Designing a nanobody against protein mmf1

How does a binder grip a largely helical surface where small side chains and hydrophobic ones lie among charged and polar groups? That is the problem posed by this site on protein mmf1 from Dothideomycetes, where alanine, methionine and phenylalanine sit near lysine, glutamate and serine. All complexes here are modeled, and all binding outcomes are predictions drawn from them, not measurements.

Target: MIEGTVQDRTKQILQNLASVLEAAGSDMSRVIKVNIFLTDMGDFGAMNEVYDTFFTAPKPARTCVAVKSLPLGTDVEIECIASTDSPKL

Starting nanobody: QVQLVESGGGLVQAGGSLRLSCTASGYTDGITRMAWYRQAPGKERELVAAIYLVGIEKYADSVKGRFTISRDNTKNTVSLQMDSLKPEDTAVYYCNAREFSPRRAGLEDFWGQGTQVTVSS

This is the structural model for those sequences.
């Protein structure tokens, strides 16, 4: 877990997602769905401030909900689904 | 802006080893991948090896088993250990850093100056 603010944690999560997507033959522009989980919806503005810097129009479909708790005591978790151009043959 | 400083190139006999090093400085927060490329005279620049922020490594087929990319997490430094060198490995080797650019919603590439590797037979 990254120390600091929810913004710092959001940035690290999204950077990691960008890296995973690139390694898998995709990228952030090909993300079609993002799920965001917060332990406190009061953090939405702070999280979204960072989130908006990682996506441009057309933005992926997004779900953001509050949950009771997250693993390892973090306050934010983000996952995504992205397309690739074609299967490898 | 990211700046890349390379070192470790030189002349080596076939079968020998070299270790290249590249350090990224400046605003490095957005780097998602670092890589080595090479360009031989009359050829296009080609990917040799890459290491992603999340630790995934990729290699060109021609260097698999001979070259190893690694990263020093504390210094934004990437190294390329090159073993069992062949004359066909002779090229200018370039360090590359790829960054996700929030302002352009895309990937930006930064390049080092290049370091010559010459493998004599």
């Amino acid at each position: 877990m990254i120390e600091g603010t929810v913004q710092d944690r959001t940035k690290q999560i999204l950077q990691n997602l960008a890296s995973v997507l690139e390694a898998a033959g995709s990228d952030m522009s090909r993300v079609i769905k993002v799920n965001i989980f917060l332990t406190d919806m009061g953090d939405f503005g702070a999280m979204n401030e960072v989130y908006d810097t990682f996506f441009t129009a057309p933005k992926p479909a997004r779900t953001c909900v509050a949950v009771k708790s997250l693993p390892l005591g973090t306050d934010v978790e983000i996952e995504c689904i992205a397309s690739t151009d074609s299967p490898k043959l | 802006q990211v700046q890349l400083v390379e070192s470790g190139g030189g002349l080596v006999q076939a079968g020998g080893s070299l270790r290249l090093s590249c350090t990224a400085s400046g605003y490095t927060d957005g780097i998602t991948r670092m890589a080595w490329y090479r360009q031989a005279p009359g050829k296009e620049r080609e990917l040799v090896a890459a290491i992603y922020l999340v630790g995934i490594e990729k290699y060109a087929d021609s260097v698999k088993g001979r070259f190893t990319i690694s990263r020093d997490n504390t210094k934004n430094t990437v190294s390329l250990q090159m073993d069992s060198l062949k004359p066909e490995d002779t090229a200018v080797y370039y360090c590359n850093a790829r960054e996700f650019s929030p302002r352009r919603a895309g990937l930006e590439d930064f390049w080092g100056q290049g370091t010559q590797v010459t493998v004599s037979s």

Residues are numbered sequentially along each chain, not by an antibody scheme. Swaps are always in the binder, and each mutant is compared with the template, the best design so far.

1. What does V54L do in CDR2, where valine lies against target N16, S19 and V20 and makes a backbone hydrogen bond to S19? Prediction: Computed binding goes up, and this mutant becomes the template. Leucine's only steady partner is target N16, so the contacts do not explain the gain.

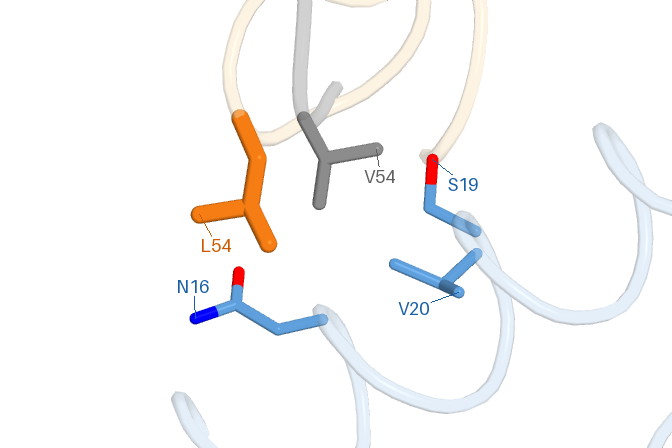
V54L beside target N16, S19 and V20, with the old side chain gray, the new one orange and target residues blue. Only one of the repeated predictions is pictured each time, with dashes for its possible hydrogen bonds; some don't hold up in repeat predictions, and the text doesn't count them.

2. How does Y27W+Y52R+L53Y+L107V fare? Binder Y27 grazes target K11, Y52 covers target E22 and A23, L53 meets target Q15 and S19, and L107 touches target E22. Prediction: Affinity is expected to fall sharply, and no reliable complex emerges. Added charge and bulk in CDR2 may disrupt the fit against the helix, though no single swap can be blamed.

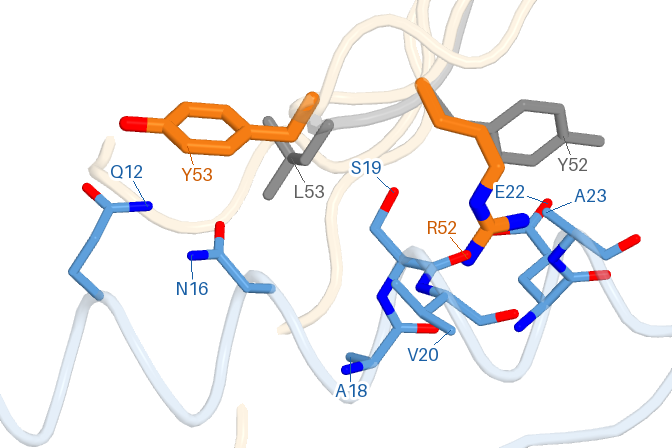
Y52R and L53Y overlaid on the template's pose, near target N16, S19, E22 and A23.

3. What about D29N+L54I? In CDR1, D29 forms a salt bridge with target K11 and a backbone hydrogen bond to target Q15; binder L54 touches target N16. Prediction: The pair is expected to reduce affinity greatly, leaving the docking uncertain. Asparagine lacks the charge for a salt bridge, and isoleucine branches closer to the backbone; either could matter.

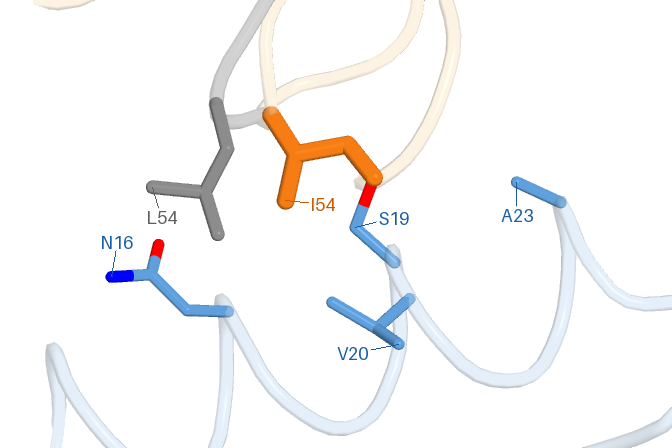
L54I with target N16, S19, V20 and A23.

4. What follows from Y52F+L54V+F100R+R103Q? Binder Y52 rests on target E22 and A23, L54 on target N16, and F100 in CDR3 on target A18, M28 and F54; R103 has no steady partner. Prediction: Computed binding drops steeply, without a dependable pose. Arginine facing a hydrophobic patch is a plausible cause, and the mutant also undoes the earlier leucine swap.

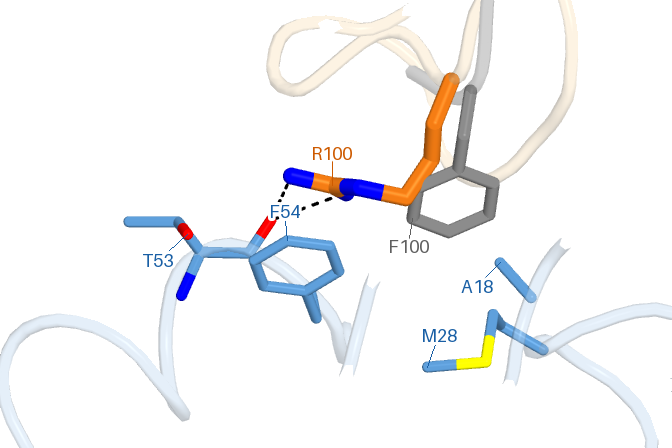
F100R with target A18, M28, T53 and F54.

5. How does G30E+Y52R+F100P+P102R compare? Binder G30 brushes target Q15, Y52 lies over target E22 and A23, F100 occupies the hydrophobic patch, and P102 touches target F54. Prediction: It is predicted to weaken binding severely, and its placement is unresolved. Two aromatic rings disappear, and relocating a proline may reshape CDR3.

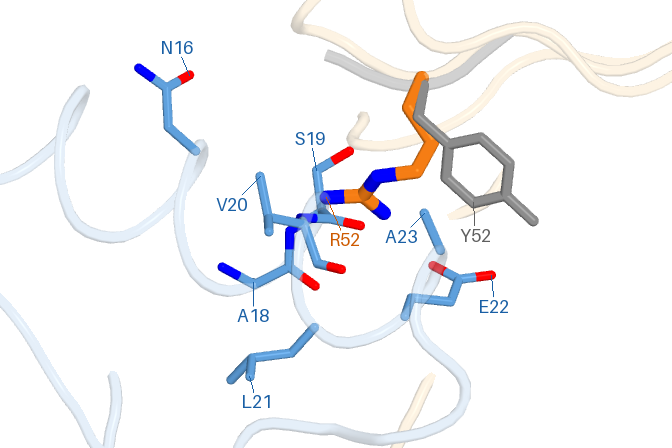
Y52R overlaid on the template's pose, near target S19, E22 and A23.

6. What happens with K58L, at a CDR2 lysine that leans on target A23 and hydrogen-bonds to its backbone? Prediction: This swap alone makes predicted affinity fall a long way, with no convincing complex. Leucine offers hydrophobic surface but no side-chain donor, which suggests that the lysine's bond to the backbone carbonyl is important.

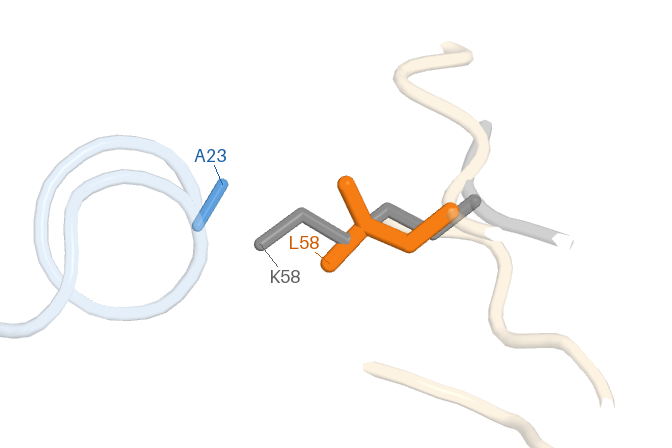
K58L beside target A23.

7. What is the effect of D29Y+Y52I+L53P+F100S? Binder D29 pairs with target K11, Y52 covers target E22 and A23, L53 makes a backbone hydrogen bond to target S19, and F100 meets the hydrophobic patch. Prediction: Computed binding goes far down, and the model settles on no clear pose. Proline lacks a backbone NH, serine covers little surface and tyrosine cannot replace the charge, so several losses probably combine.

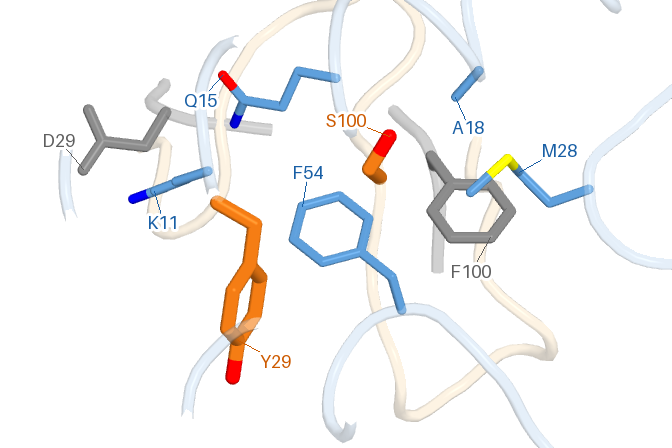
F100S and D29Y overlaid on the template's pose, with target K11, Q15, A18, M28 and F54.

8. Where does D29S+Y52V lead, given binder D29's salt bridge to target K11 and Y52's contact with target E22 and A23? Prediction: Predicted affinity falls steeply, and no trustworthy arrangement is found. The shorter side chains may fail to reach their partners, but their effects cannot be separated.

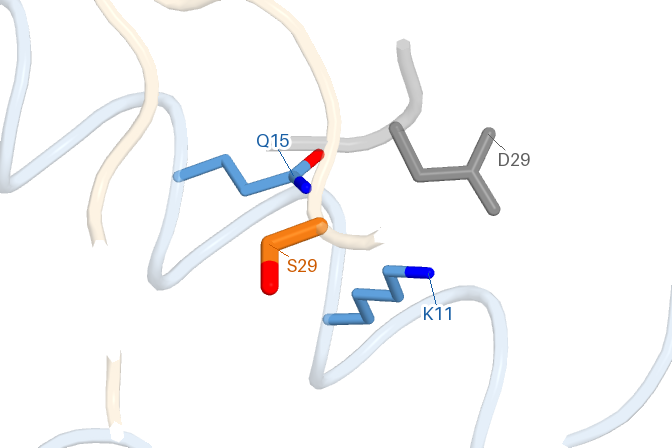
D29S overlaid on the template's pose, near target K11 and Q15.

9. What does T32I+A105G+G106R+L107Y do? In CDR1, T32 touches target S19 and makes a backbone hydrogen bond to it; in CDR3, L107 meets target E22, while A105 and G106 lack steady partners. Prediction: The combination is expected to enhance affinity and becomes the template. Binder I32 keeps the hydrogen bond and spreads across target Q15, A18, S19 and E22. Y107 lies on target E22, D27 and M28 and hydrogen-bonds to the backbones of A18 and M28. Binder G105 only skims the target, and R106 finds no steady partner. Broader coverage and new polar anchoring probably help, though no swap is tested alone.

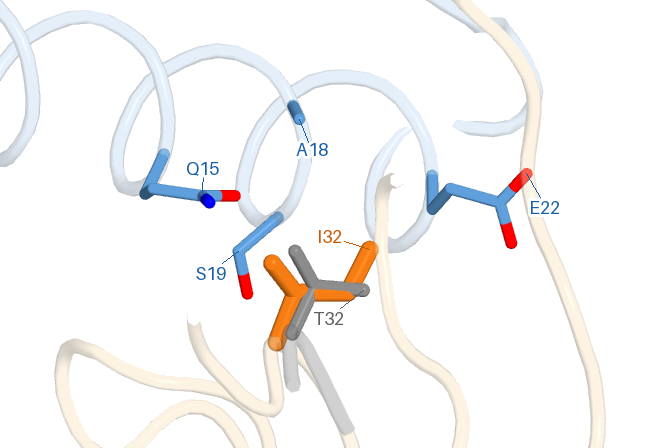
T32I with target Q15, A18, S19 and E22.

10. How does I56T+Y107F fare, where binder I56 touches target A23 and Y107 bonds to the backbones of target A18 and M28? Prediction: Computed binding goes down substantially. Binder T56 still touches A23, and F107 rests on A18 and M28, but the hydrogen bonds and the contacts with target E22 and D27 vanish. Binder F100 also loses A18 and M28. The missing tyrosine hydroxyl is a likely cause, although the more polar threonine may contribute.

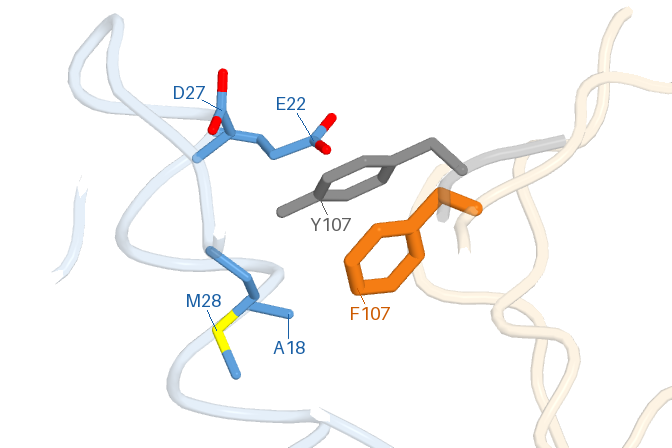
Y107F with target A18, E22, D27 and M28.

11. What about D29Q+L53T+I56Y+F100V? Binder D29 pairs with target K11, L53 meets target Q15 and S19, I56 touches target A23, and F100 covers the hydrophobic patch while making a backbone hydrogen bond to Q15. Prediction: These swaps are expected to reduce affinity heavily, and the binding mode is uncertain. Threonine and valine may leave gaps, tyrosine may crowd the helix, and glutamine gives up the charge.

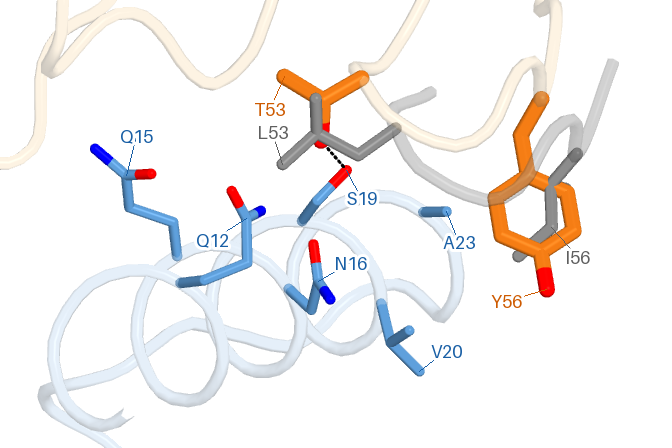
L53T and I56Y near target Q15, N16, S19 and A23.

12. What comes of D29Y+L53G, at the binder's salt bridge to target K11 and its leucine against target Q15 and S19? Prediction: Binding is predicted to weaken greatly, with no credible pose. Besides the lost charge, glycine removes the leucine's contact surface and may loosen CDR2.

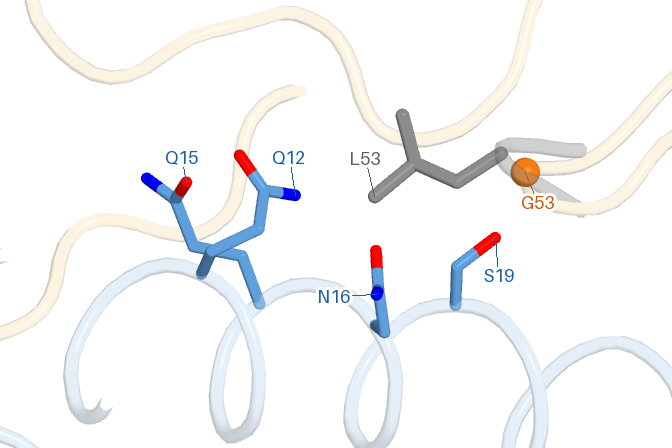
L53G with target Q12, Q15, N16 and S19.

13. How does G30P+L53F+F100T+Y107E compare? Binder G30 grazes target Q15, L53 meets target Q15 and S19, F100 covers target A18, M28 and F54, and Y107 lies on target E22, D27 and M28. Prediction: Predicted affinity falls sharply, and no reliable docking results. Glutamate could be repelled by the target's acidic E22 and D27, while CDR3 loses two contacting rings.

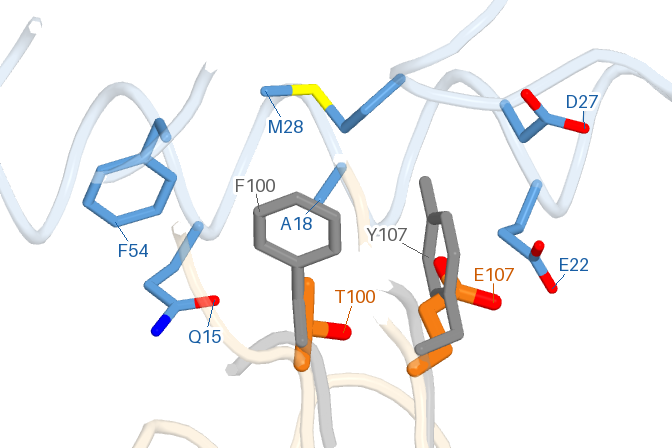
Y107E and F100T overlaid on the template's pose, near target A18, E22, D27, M28 and F54.

14. What happens with G30W+I32N+L53S+F100Y? Binder G30 brushes target Q15, I32 and L53 both lie against target Q15 and S19, and F100 sits on the hydrophobic patch. Prediction: Computed binding drops a long way, leaving the complex poorly defined. Three nonpolar contacts gain polar groups that may be costly to bury, and tryptophan may not fit where glycine does.

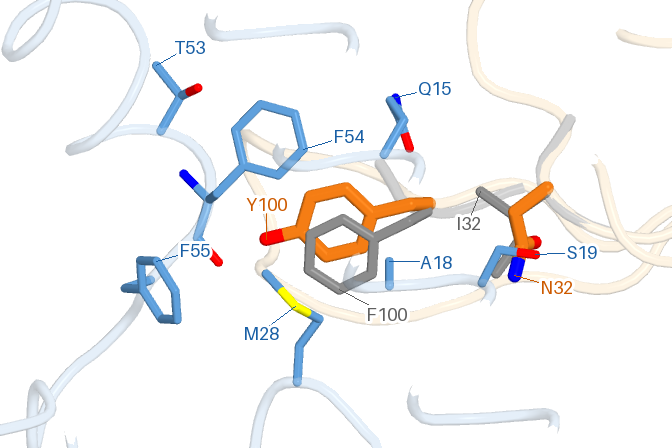
F100Y and I32N overlaid on the template's pose, near target Q15, A18, S19, M28 and F54.

15. What does S101I+R104T do in CDR3, where S101 has no steady partner and R104 only skims target T56? Prediction: It is predicted to strengthen binding and becomes the template. Neither new side chain gains a contact, but binder R103 forms a backbone-to-backbone hydrogen bond with target T53. Binder L53 and L54 both pick up target N16, while L54 loses target V20. The benefit may be indirect, through loop shape.

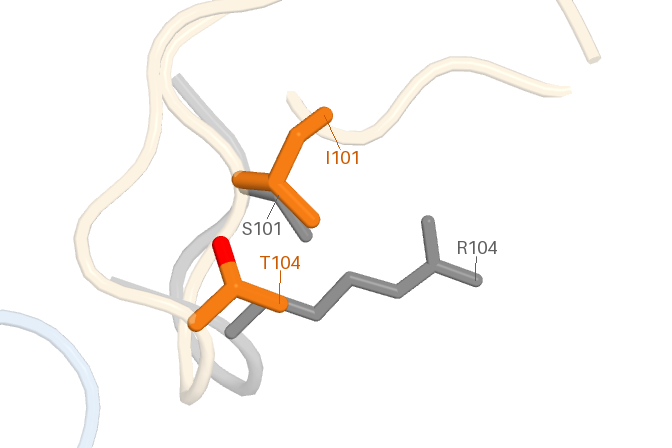
Close-up of R104T and S101I in the binder.

16. What is the effect of E57I, at a CDR2 position without a steady target contact? Prediction: Predicted affinity stays about level, so the template is kept. Neighboring I56 gains contact with target V20, but I57 itself has no steady partner, which may explain why its chemistry matters little.

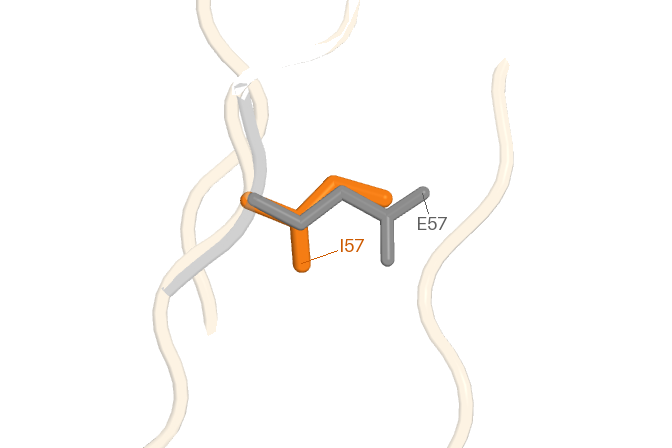
Close-up of E57I in the binder.

The best design overall is mutant 15, carrying T32I+V54L+S101I+R104T+A105G+G106R+L107Y. Its interface is confidently modeled, and its predicted binding is far stronger than the starting nanobody's.

Final nanobody: QVQLVESGGGLVQAGGSLRLSCTASGYTDGIIRMAWYRQAPGKERELVAAIYLLGIEKYADSVKGRFTISRDNTKNTVSLQMDSLKPEDTAVYYCNAREFIPRTGRYEDFWGQGTQVTVSS

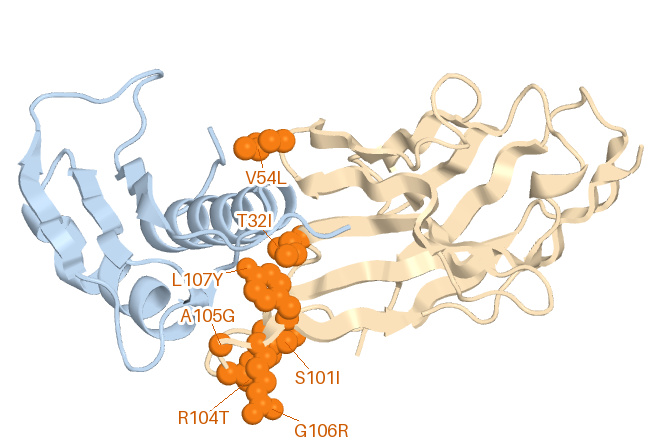
The final complex, with the target pale blue, the binder pale orange and side chains that differ from the start as orange spheres.

What does this target want from a binder? The predictions favor nonpolar side chains along its helix from Q15 to A23, supplied by binder I32, L53, L54 and I56, with Y52 over target E22 and A23. They favor an aromatic F100 on target A18, M28 and F54, with P102 alongside. Polar anchors complete the interface: binder K58 and Y107 bond to the target's backbone, R98 forms a salt bridge with target E22, and R103 bonds through its backbone to target T53. Binder D29 also appears worth keeping, although it is never swapped alone and in the final model bonds to target Q15 without the K11 salt bridge.

The predictions argue against removing the hydrogen-bond donors at binder positions 58 and 107, shrinking the nonpolar contacts or adding charge to them, and placing an acid near target E22 and D27. Only positions 54, 57 and 58 are tested singly, so the other preferences are inferences from combined swaps.